User: How does a small helical protein grip a surface where exposed hydrophobic side chains sit among aspartates? It has to cover the greasy groups without stranding the charges. My target is a DUF3630 family protein from an unclassified Mucilaginibacter, and the binder has 85 residues.

Target sequence: MKSITNEIGFKEITIVDDCDFELFYLCAENLGKLLGIAYTNQVHDFDSIYWEFDFMGAMFILHYNIYLGISIYSQKGKDSSPADNKILDEIYELIKDSSIVS

Starting binder: SGGEELSDEEAKAKLLELREEMREAIRKNRVKEVRKVYKQEEEVIRRATNPSFRAYMEEKNKRDYLAALKRVKERGGDEEYLLNN

Folding the sequences together gives this model.
Amino acid sequence: MKSITNEIGFKEITIVDDCDFELFYLCAENLGKLLGIAYTNQVHDFDSIYWEFDFMGAMFILHYNIYLGISIYSQKGKDSSPADNKILDEIYELIKDSSIVS
Amino acid sequence: SGGEELSDEEAKAKLLELREEMREAIRKNRVKEVRKVYKQEEEVIRRATNPSFRAYMEEKNKRDYLAALKRVKERGGDEEYLLNN
Repeated sequence: MKSITNEIGFKEITIVDDCDFELFYLCAENLGKLLGIAYTNQVHDFDSIYWEFDFMGAMFILHYNIYLGISIYSQKGKDSSPADNKILDEIYELIKDSSIVS
Repeated sequence: SGGEELSDEEAKAKLLELREEMREAIRKNRVKEVRKVYKQEEEVIRRATNPSFRAYMEEKNKRDYLAALKRVKERGGDEEYLLNN
């Protein structure tokens, strides 16, 4: 698990970089319990899943991509603020030693 | 447009197969295969007749490809690609 700046230029957490959609549902369940959140605006596409959640007043996306794995990033993407990025860093610190995908 | 036109459903089916191939190429750290599959994905997307779907997939697939390529290169796949040419 690592925190990176992606190719679009905004911060994201890569939880796992190779998995199937079944691992996404396990990850989402464990993340929800760990952060005390619920998911909204659950979008499913043929090759991806996008679930939104609020944490500390900012909106994030838990994202499954068929060949890039599972990630978390600000719902604002490239328009994310320094404050949004700081909250994302706090999410990373809370989950980095967790077994949310196992 | 052309005689090889694809509906959204036809394009999605072909892209799903290619995206599974891409997943395998990335897992095996094979830059040459990542590029090859990307070219095939581009061709399928070009054949899609729905302009909203085509525009969305062109952007998404390019971003996904650049991320995949960076990942493979950071693992040393670029050196393996050069050696295998």

Advisor: The binder lays helices 1 and 3 across target loops carrying F46, I66 and Y67, flanked by the acidic D17, D18 and D47. All structures and binding outcomes here are computational estimates, and none has been measured. Each mutant is compared with the reference, the best design up to that point.

User: What does Y65L do in the binder's helix 3?

Advisor: Y65 only grazes target Y67. The mutant is predicted to bind more weakly. L65 does rest against Y67, and binder E41 gains a hydrogen bond to it, but binder R23 and I26 lose hold of that ring. The local gain may come at the expense of helix 1's fit.

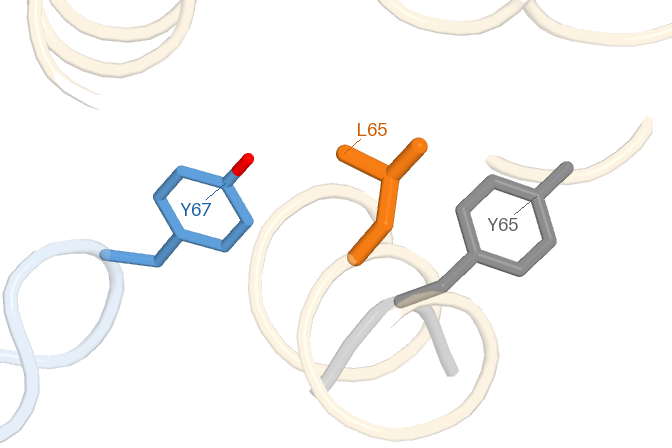
Y65L beside target Y67, with the old side chain gray, the new one orange and target residues blue. In every panel, a dashed line is a polar contact in that particular model; some don't hold up in repeat predictions, and the text doesn't count them.

User: And R71K, further along that helix?

Advisor: R71 lies against target D17 and L68 and hydrogen-bonds to both backbones. The replacement is computed to be unfavorable. Lysine still reaches D17 and bonds to the backbone of target Y67, but leaves L68. Losing that contact may matter in this setting.

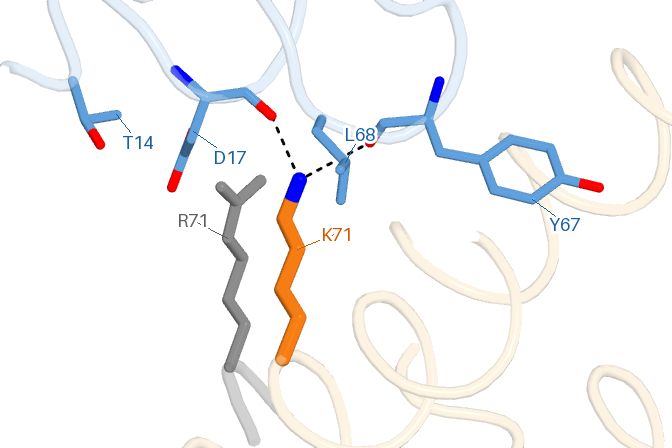
R71K with target T14, D17, Y67 and L68.

User: Binder D64 hydrogen-bonds to target N65 and touches Y67 and L68. How does D64E fare?

Advisor: It is predicted to bind more weakly. Glutamate keeps those contacts but brings its charge close to target D47, so repulsion is a plausible cost.

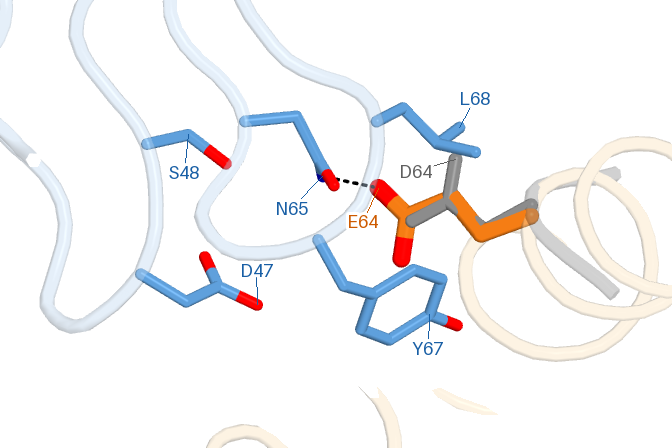
D64E with target D47, S48, N65, Y67 and L68.

User: What about L15I+R19K+I26V+R27W in helix 1?

Advisor: L15 touches target F46, and I26 touches Y67. R19 spans target I66 and Y67 and forms a salt bridge with D47, while R27 forms one with D18. This mutant is predicted to bind far more weakly, and it has no reliable modelled position on the target. No single replacement can be blamed.

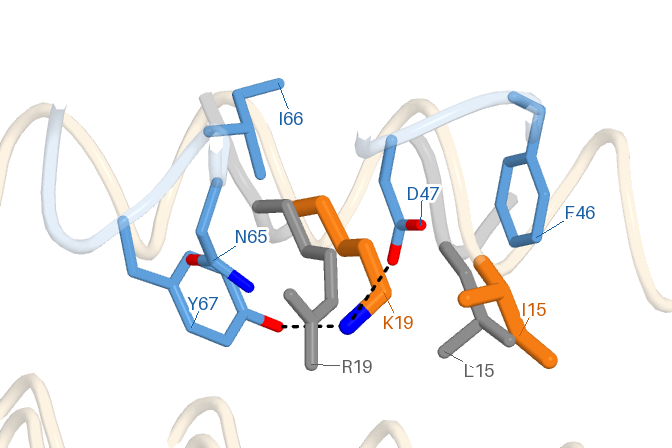
R19K and L15I with target F46, D47, N65, I66 and Y67.

User: Suppose the leucine against target F46 changes alone, as L15F?

Advisor: That is computed to be strongly unfavorable. F15 still meets F46, but binder E20 loses contact with target I66. Perhaps the larger ring props helix 1 out of position.

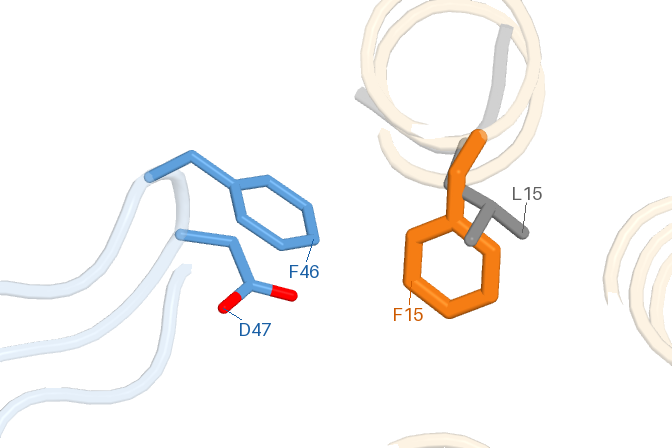
L15F with target F46 and D47.

User: How does R23F+R27Y+L66I+R71E compare?

Advisor: R23 and R27 pair with target D18, and R23 also touches Y67 and bonds to the C19 backbone. L66 skims target E7, and R71 holds the D17 and L68 backbones. Much weaker binding is predicted, with no dependable docking arrangement. Removing positive charges and adding a negative one probably suits this acidic patch poorly, though the individual effects are unresolved.

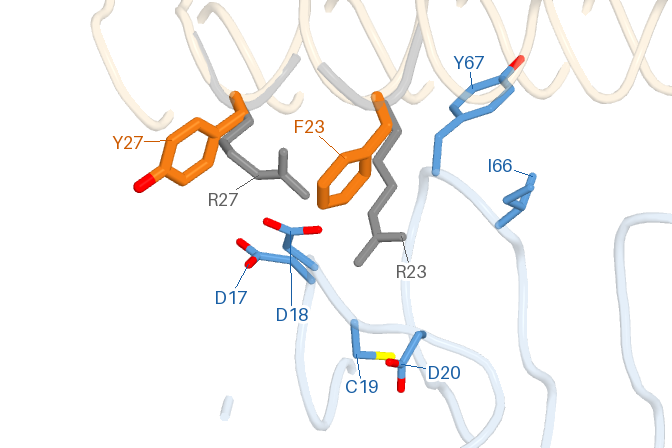
R23F and R27Y, laid onto the reference's pose, with target D17, D18, C19, D20, I66 and Y67.

User: And R27Y by itself, at the arginine paired with target D18?

Advisor: The mutant is predicted to bind far more weakly. Tyrosine lies against D18 but cannot form the salt bridge, and binder R23 slips off target Y67. This suggests that position 27 needs its charge, and that contact alone is insufficient.

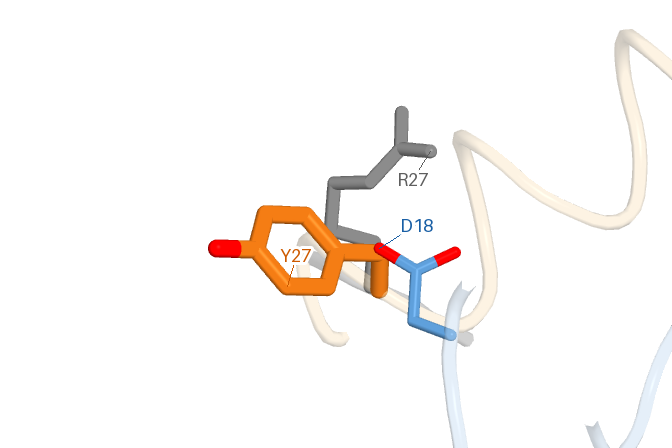
R27Y with target D18.

User: What happens with R19K+R23K+E24D+R71K?

Advisor: R19 engages target D47, I66 and Y67; R23 engages D18, C19 and Y67; and R71 engages D17 and L68. E24 has no lasting target contact. The combination is predicted to bind more tightly and becomes the reference.

K19 keeps its predecessor's partners, adds target F46 and hydrogen-bonds to Y67. K23 keeps the C19 backbone bond and moves its salt bridge to target D20. K71 bonds to the D17 and Y67 backbones, D24 stays free of the target, and binder E41 hydrogen-bonds to Y67. Lysine's slimmer tip may fit these sites while preserving charge, but no replacement earns individual credit. R71K was computed to be unfavorable alone, so its partners either offset it or change its effect.

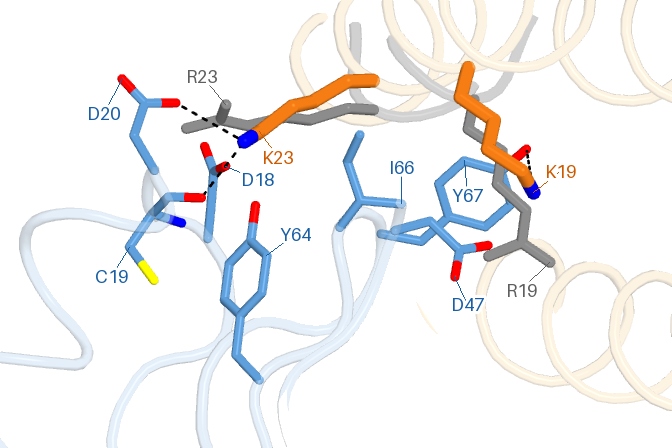
R19K and R23K with target D18, C19, D20, D47, Y64, I66 and Y67.

User: In this reference, binder R75 only brushes target D17. What does R75Y do?

Advisor: It is computed to be unfavorable. Tyrosine makes no persistent target contact. Even a loosely placed positive charge may help near an aspartate.

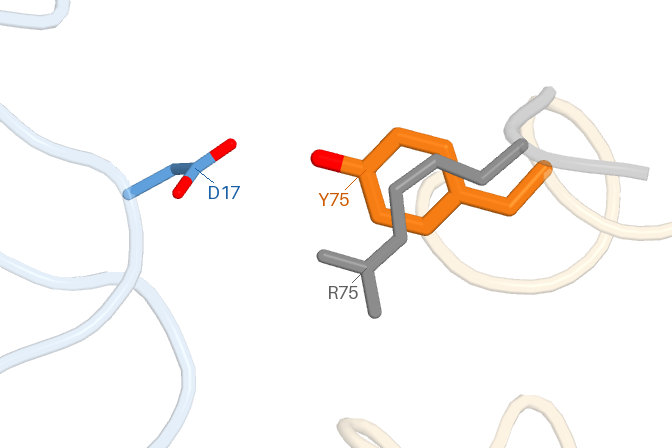
R75Y with target D17.

User: Binder M57 in helix 3 rests against target F46. What about M57K?

Advisor: Far weaker binding is predicted, even though lysine still touches F46 and forms salt bridges with target D45 and D47. The likely explanation is that partly burying a charge beside the ring costs more than the ion pairs repay.

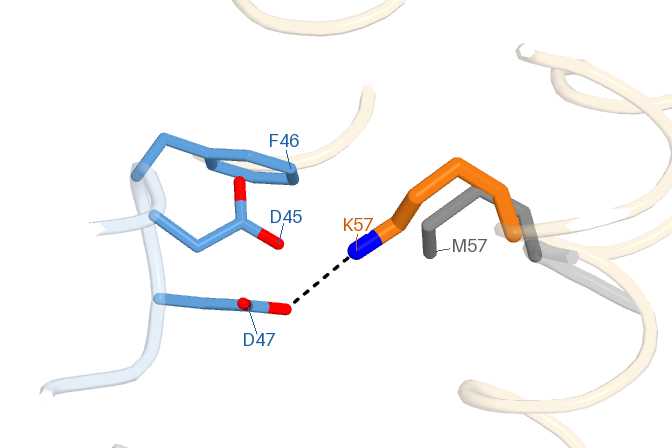
M57K with target D45, F46 and D47.

User: T49 sits in a binder loop, without lasting target contact. Does T49S matter?

Advisor: Predicted binding is essentially unchanged. Serine also stays clear of the target, and the reference keeps threonine.

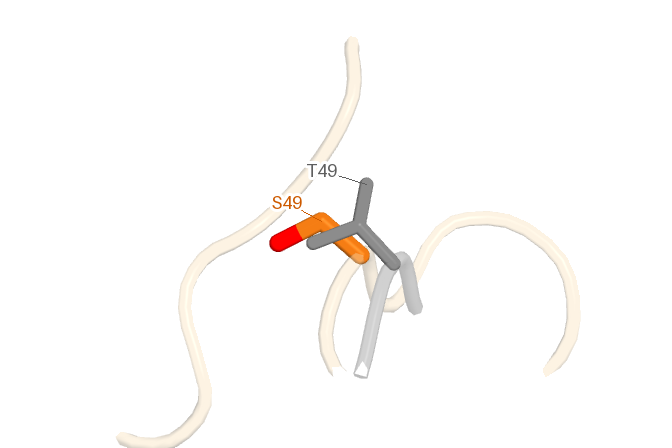
T49S, with no target residue near enough to draw.

User: V37 in the binder's helix 2 also lacks steady target contact. How does V37I fare?

Advisor: The replacement is computed to be favorable and is carried forward. Isoleucine makes no steady target contact either, so the contacts do not explain the gain. Its extra carbon might improve packing within the binder.

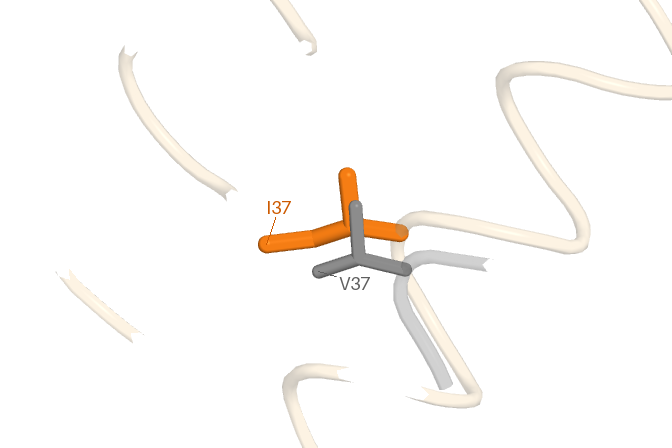
V37I, with no target residue near enough to draw.

User: With I37 in place, what does T49S do in that loop away from the target?

Advisor: The outcome is computed to be about neutral. S49 makes no lasting contact, and although a salt bridge from binder R75 to target D17 drops out, predicted binding holds. The reference stays.

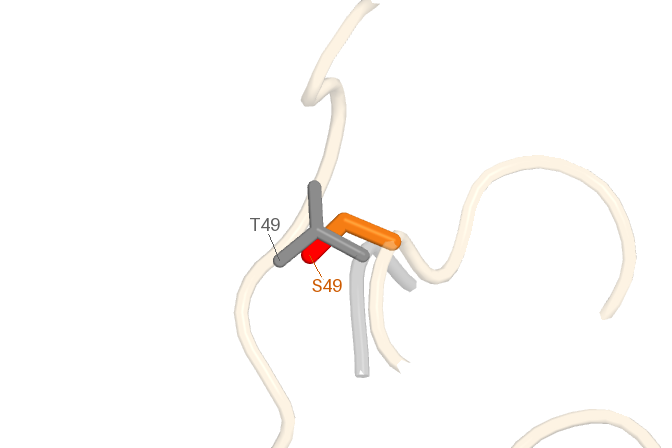
The T49S replacement, with no target residue in drawing range.

User: What about K12M+N61T+D64Y+A67W?

Advisor: K12 in helix 1 touches target F46. In helix 3, N61 grazes target Y67, D64 contacts N65 and Y67 close to D47, and A67 sits against L68. The mutant is predicted to bind much more weakly and has no trustworthy placement. Large rings at 64 and 67 could crowd the interface, but these effects are not isolated.

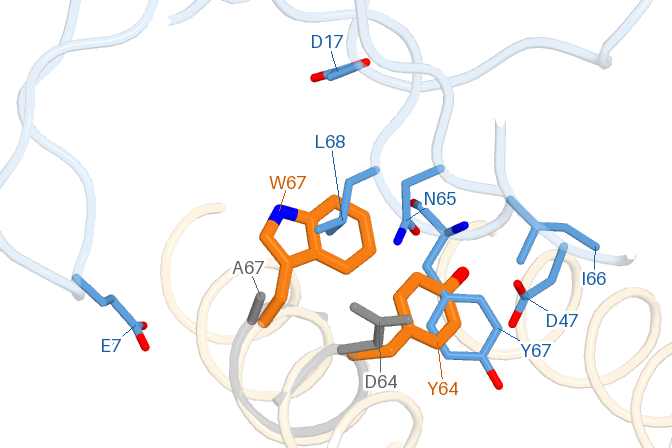
D64Y and A67W, laid onto the reference's pose, with target E7, D17, D47, N65, I66, Y67 and L68.

User: Binder D64 now lies near target D47 while bonding to N65 and touching Y67. How does D64E do here?

Advisor: It is computed to be unfavorable. Glutamate retains those contacts and presses against N65, while binder A68 loses target Y67. Since aspartate is already near D47, charge proximity cannot be the whole explanation. The extra length may fit poorly in both backgrounds.

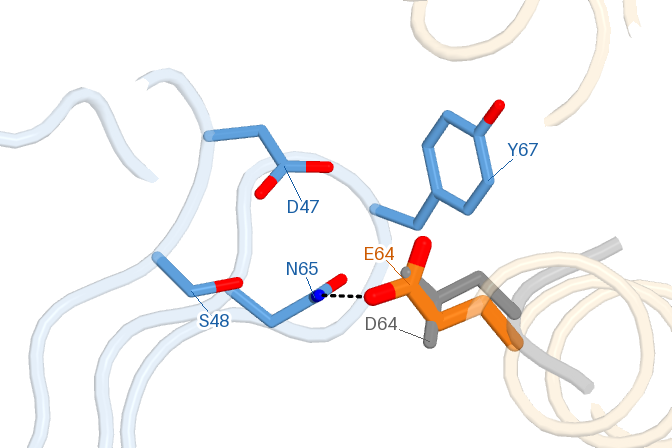
D64E with target D47, S48, N65 and Y67.

User: And K12R, at the binder lysine touching target F46?

Advisor: Predicted binding stays about level. Arginine touches F46 too, so either long side chain seems to serve. The reference keeps lysine.

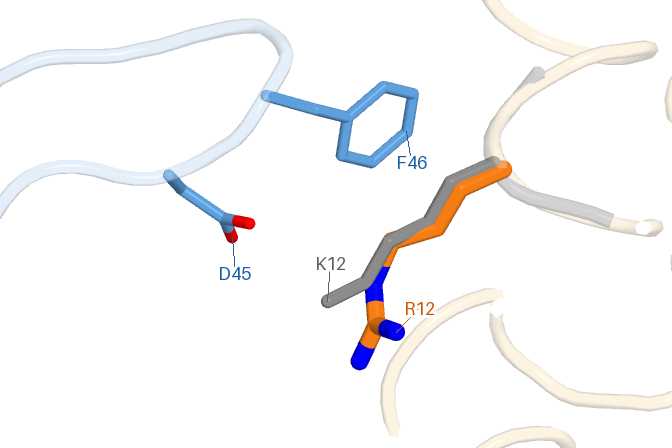
K12R with target D45 and F46.

User: Binder V34 in helix 2 has no steady target contact. What does V34M do?

Advisor: This mutant is predicted to bind more tightly and becomes the reference. M34 has no steady target contact either. Elsewhere, binder K71 settles against target D17, while the Y56 hydrogen bond to target D45 and the R75 salt bridge to D17 disappear. Those shifts offer no clear explanation, though altered packing among the binder's helices is possible.

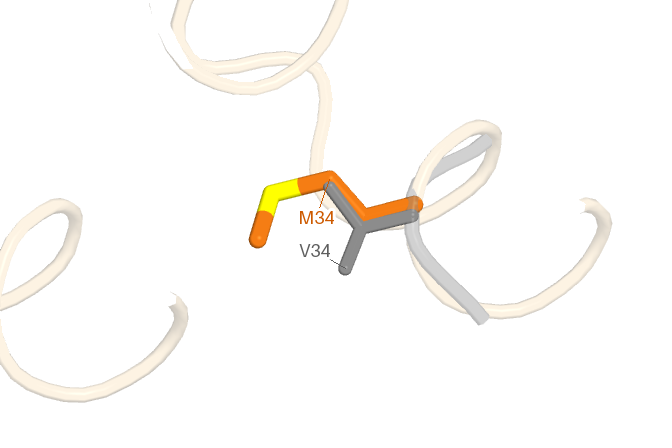
V34M, with no target residue near enough to draw.

User: How about L16Q+E20F+I26T+D64E?

Advisor: L16 touches target F46, E20 skims I66, I26 touches Y67, and D64 contacts N65 and Y67. The set is computed to be strongly unfavorable. Q16 trades nonpolar contact for a hydrogen bond to the F46 backbone, F20 rests on I66, T26 leaves Y67, and E64 keeps the same partners. Lost hydrophobic cover on the target's rings may contribute, but D64E already carries a predicted penalty, and the shares cannot be separated.

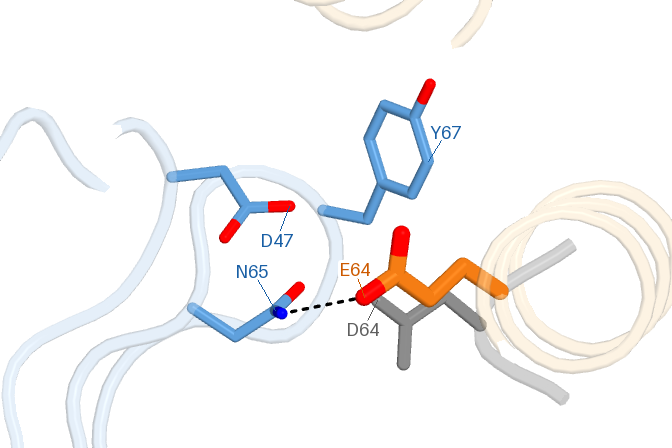
D64E with target D47, N65 and Y67.

User: What about Y65M, at the binder tyrosine grazing target Y67?

Advisor: Little change in binding is predicted, so the reference stands. Methionine has no steady target contact, and binder K23 loses a hydrogen bond to target Y64. The ring at 65 appears dispensable here, so leucine's earlier result may reflect its branched shape or the different background.

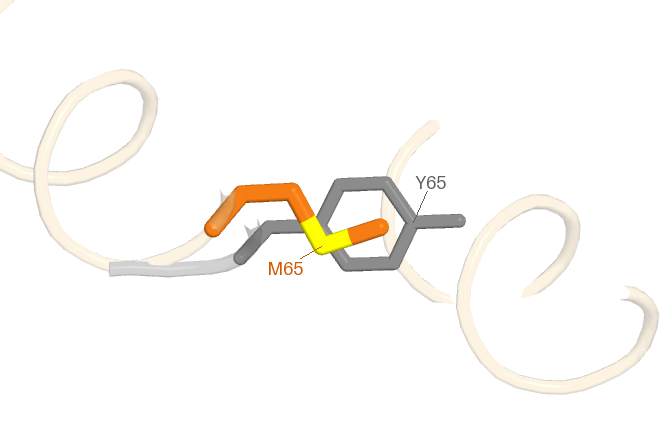
Y65M, with no target residue near enough to draw.

User: Which design is best overall?

Advisor: It carries R19K+R23K+E24D+V34M+V37I+R71K. It is predicted to bind far more tightly than the start, with a confidently modelled interface.

Final binder: SGGEELSDEEAKAKLLELKEEMKDAIRKNRVKEMRKIYKQEEEVIRRATNPSFRAYMEEKNKRDYLAALKKVKERGGDEEYLLNN

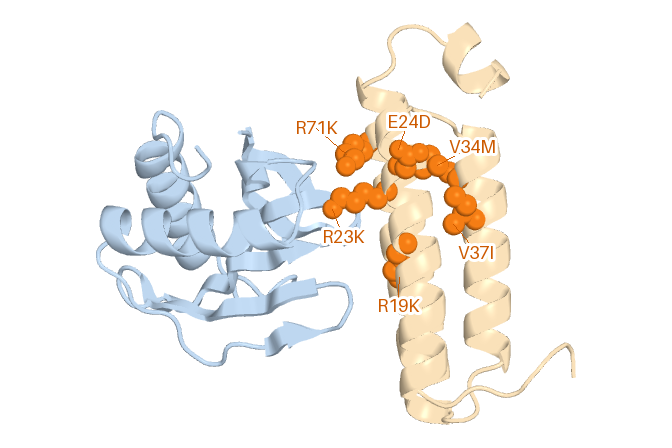
The whole final complex, with the target pale blue, the binder pale orange and side chains that differ from the start as orange spheres.

User: So what does this target want from a binder?

Advisor: The predictions favor nonpolar cover for its exposed rings, surrounded by positive charge. Binder L15, L16 and M57, with K12 alongside, cover target F46. M22, I26 and A68 meet target Y67, and E41 hydrogen-bonds to it, while A67 sits against L68. Several of these were never changed alone, so their roles rest on modelled contacts.

Around that center, binder K19 and K60 pair with target D47, K23 with D20, R27 with D18 and D20, and K70 with E7. K71 bonds to the target backbone at D17 and Y67. The lysines at 19, 23 and 71 are supported only as a group, together with D24. Position 64 favors a short aspartate bonding to target N65, and the slightly larger hydrophobic residues M34 and I37 are favored away from the interface.

The predictions argue against phenylalanine at 15, lysine at 57, glutamate at 64, leucine at 65, and tyrosine in place of the arginines at 27 and 75. Positive charge appears most useful where it reaches the target's acids while leaving the nonpolar cover over F46 and Y67 intact.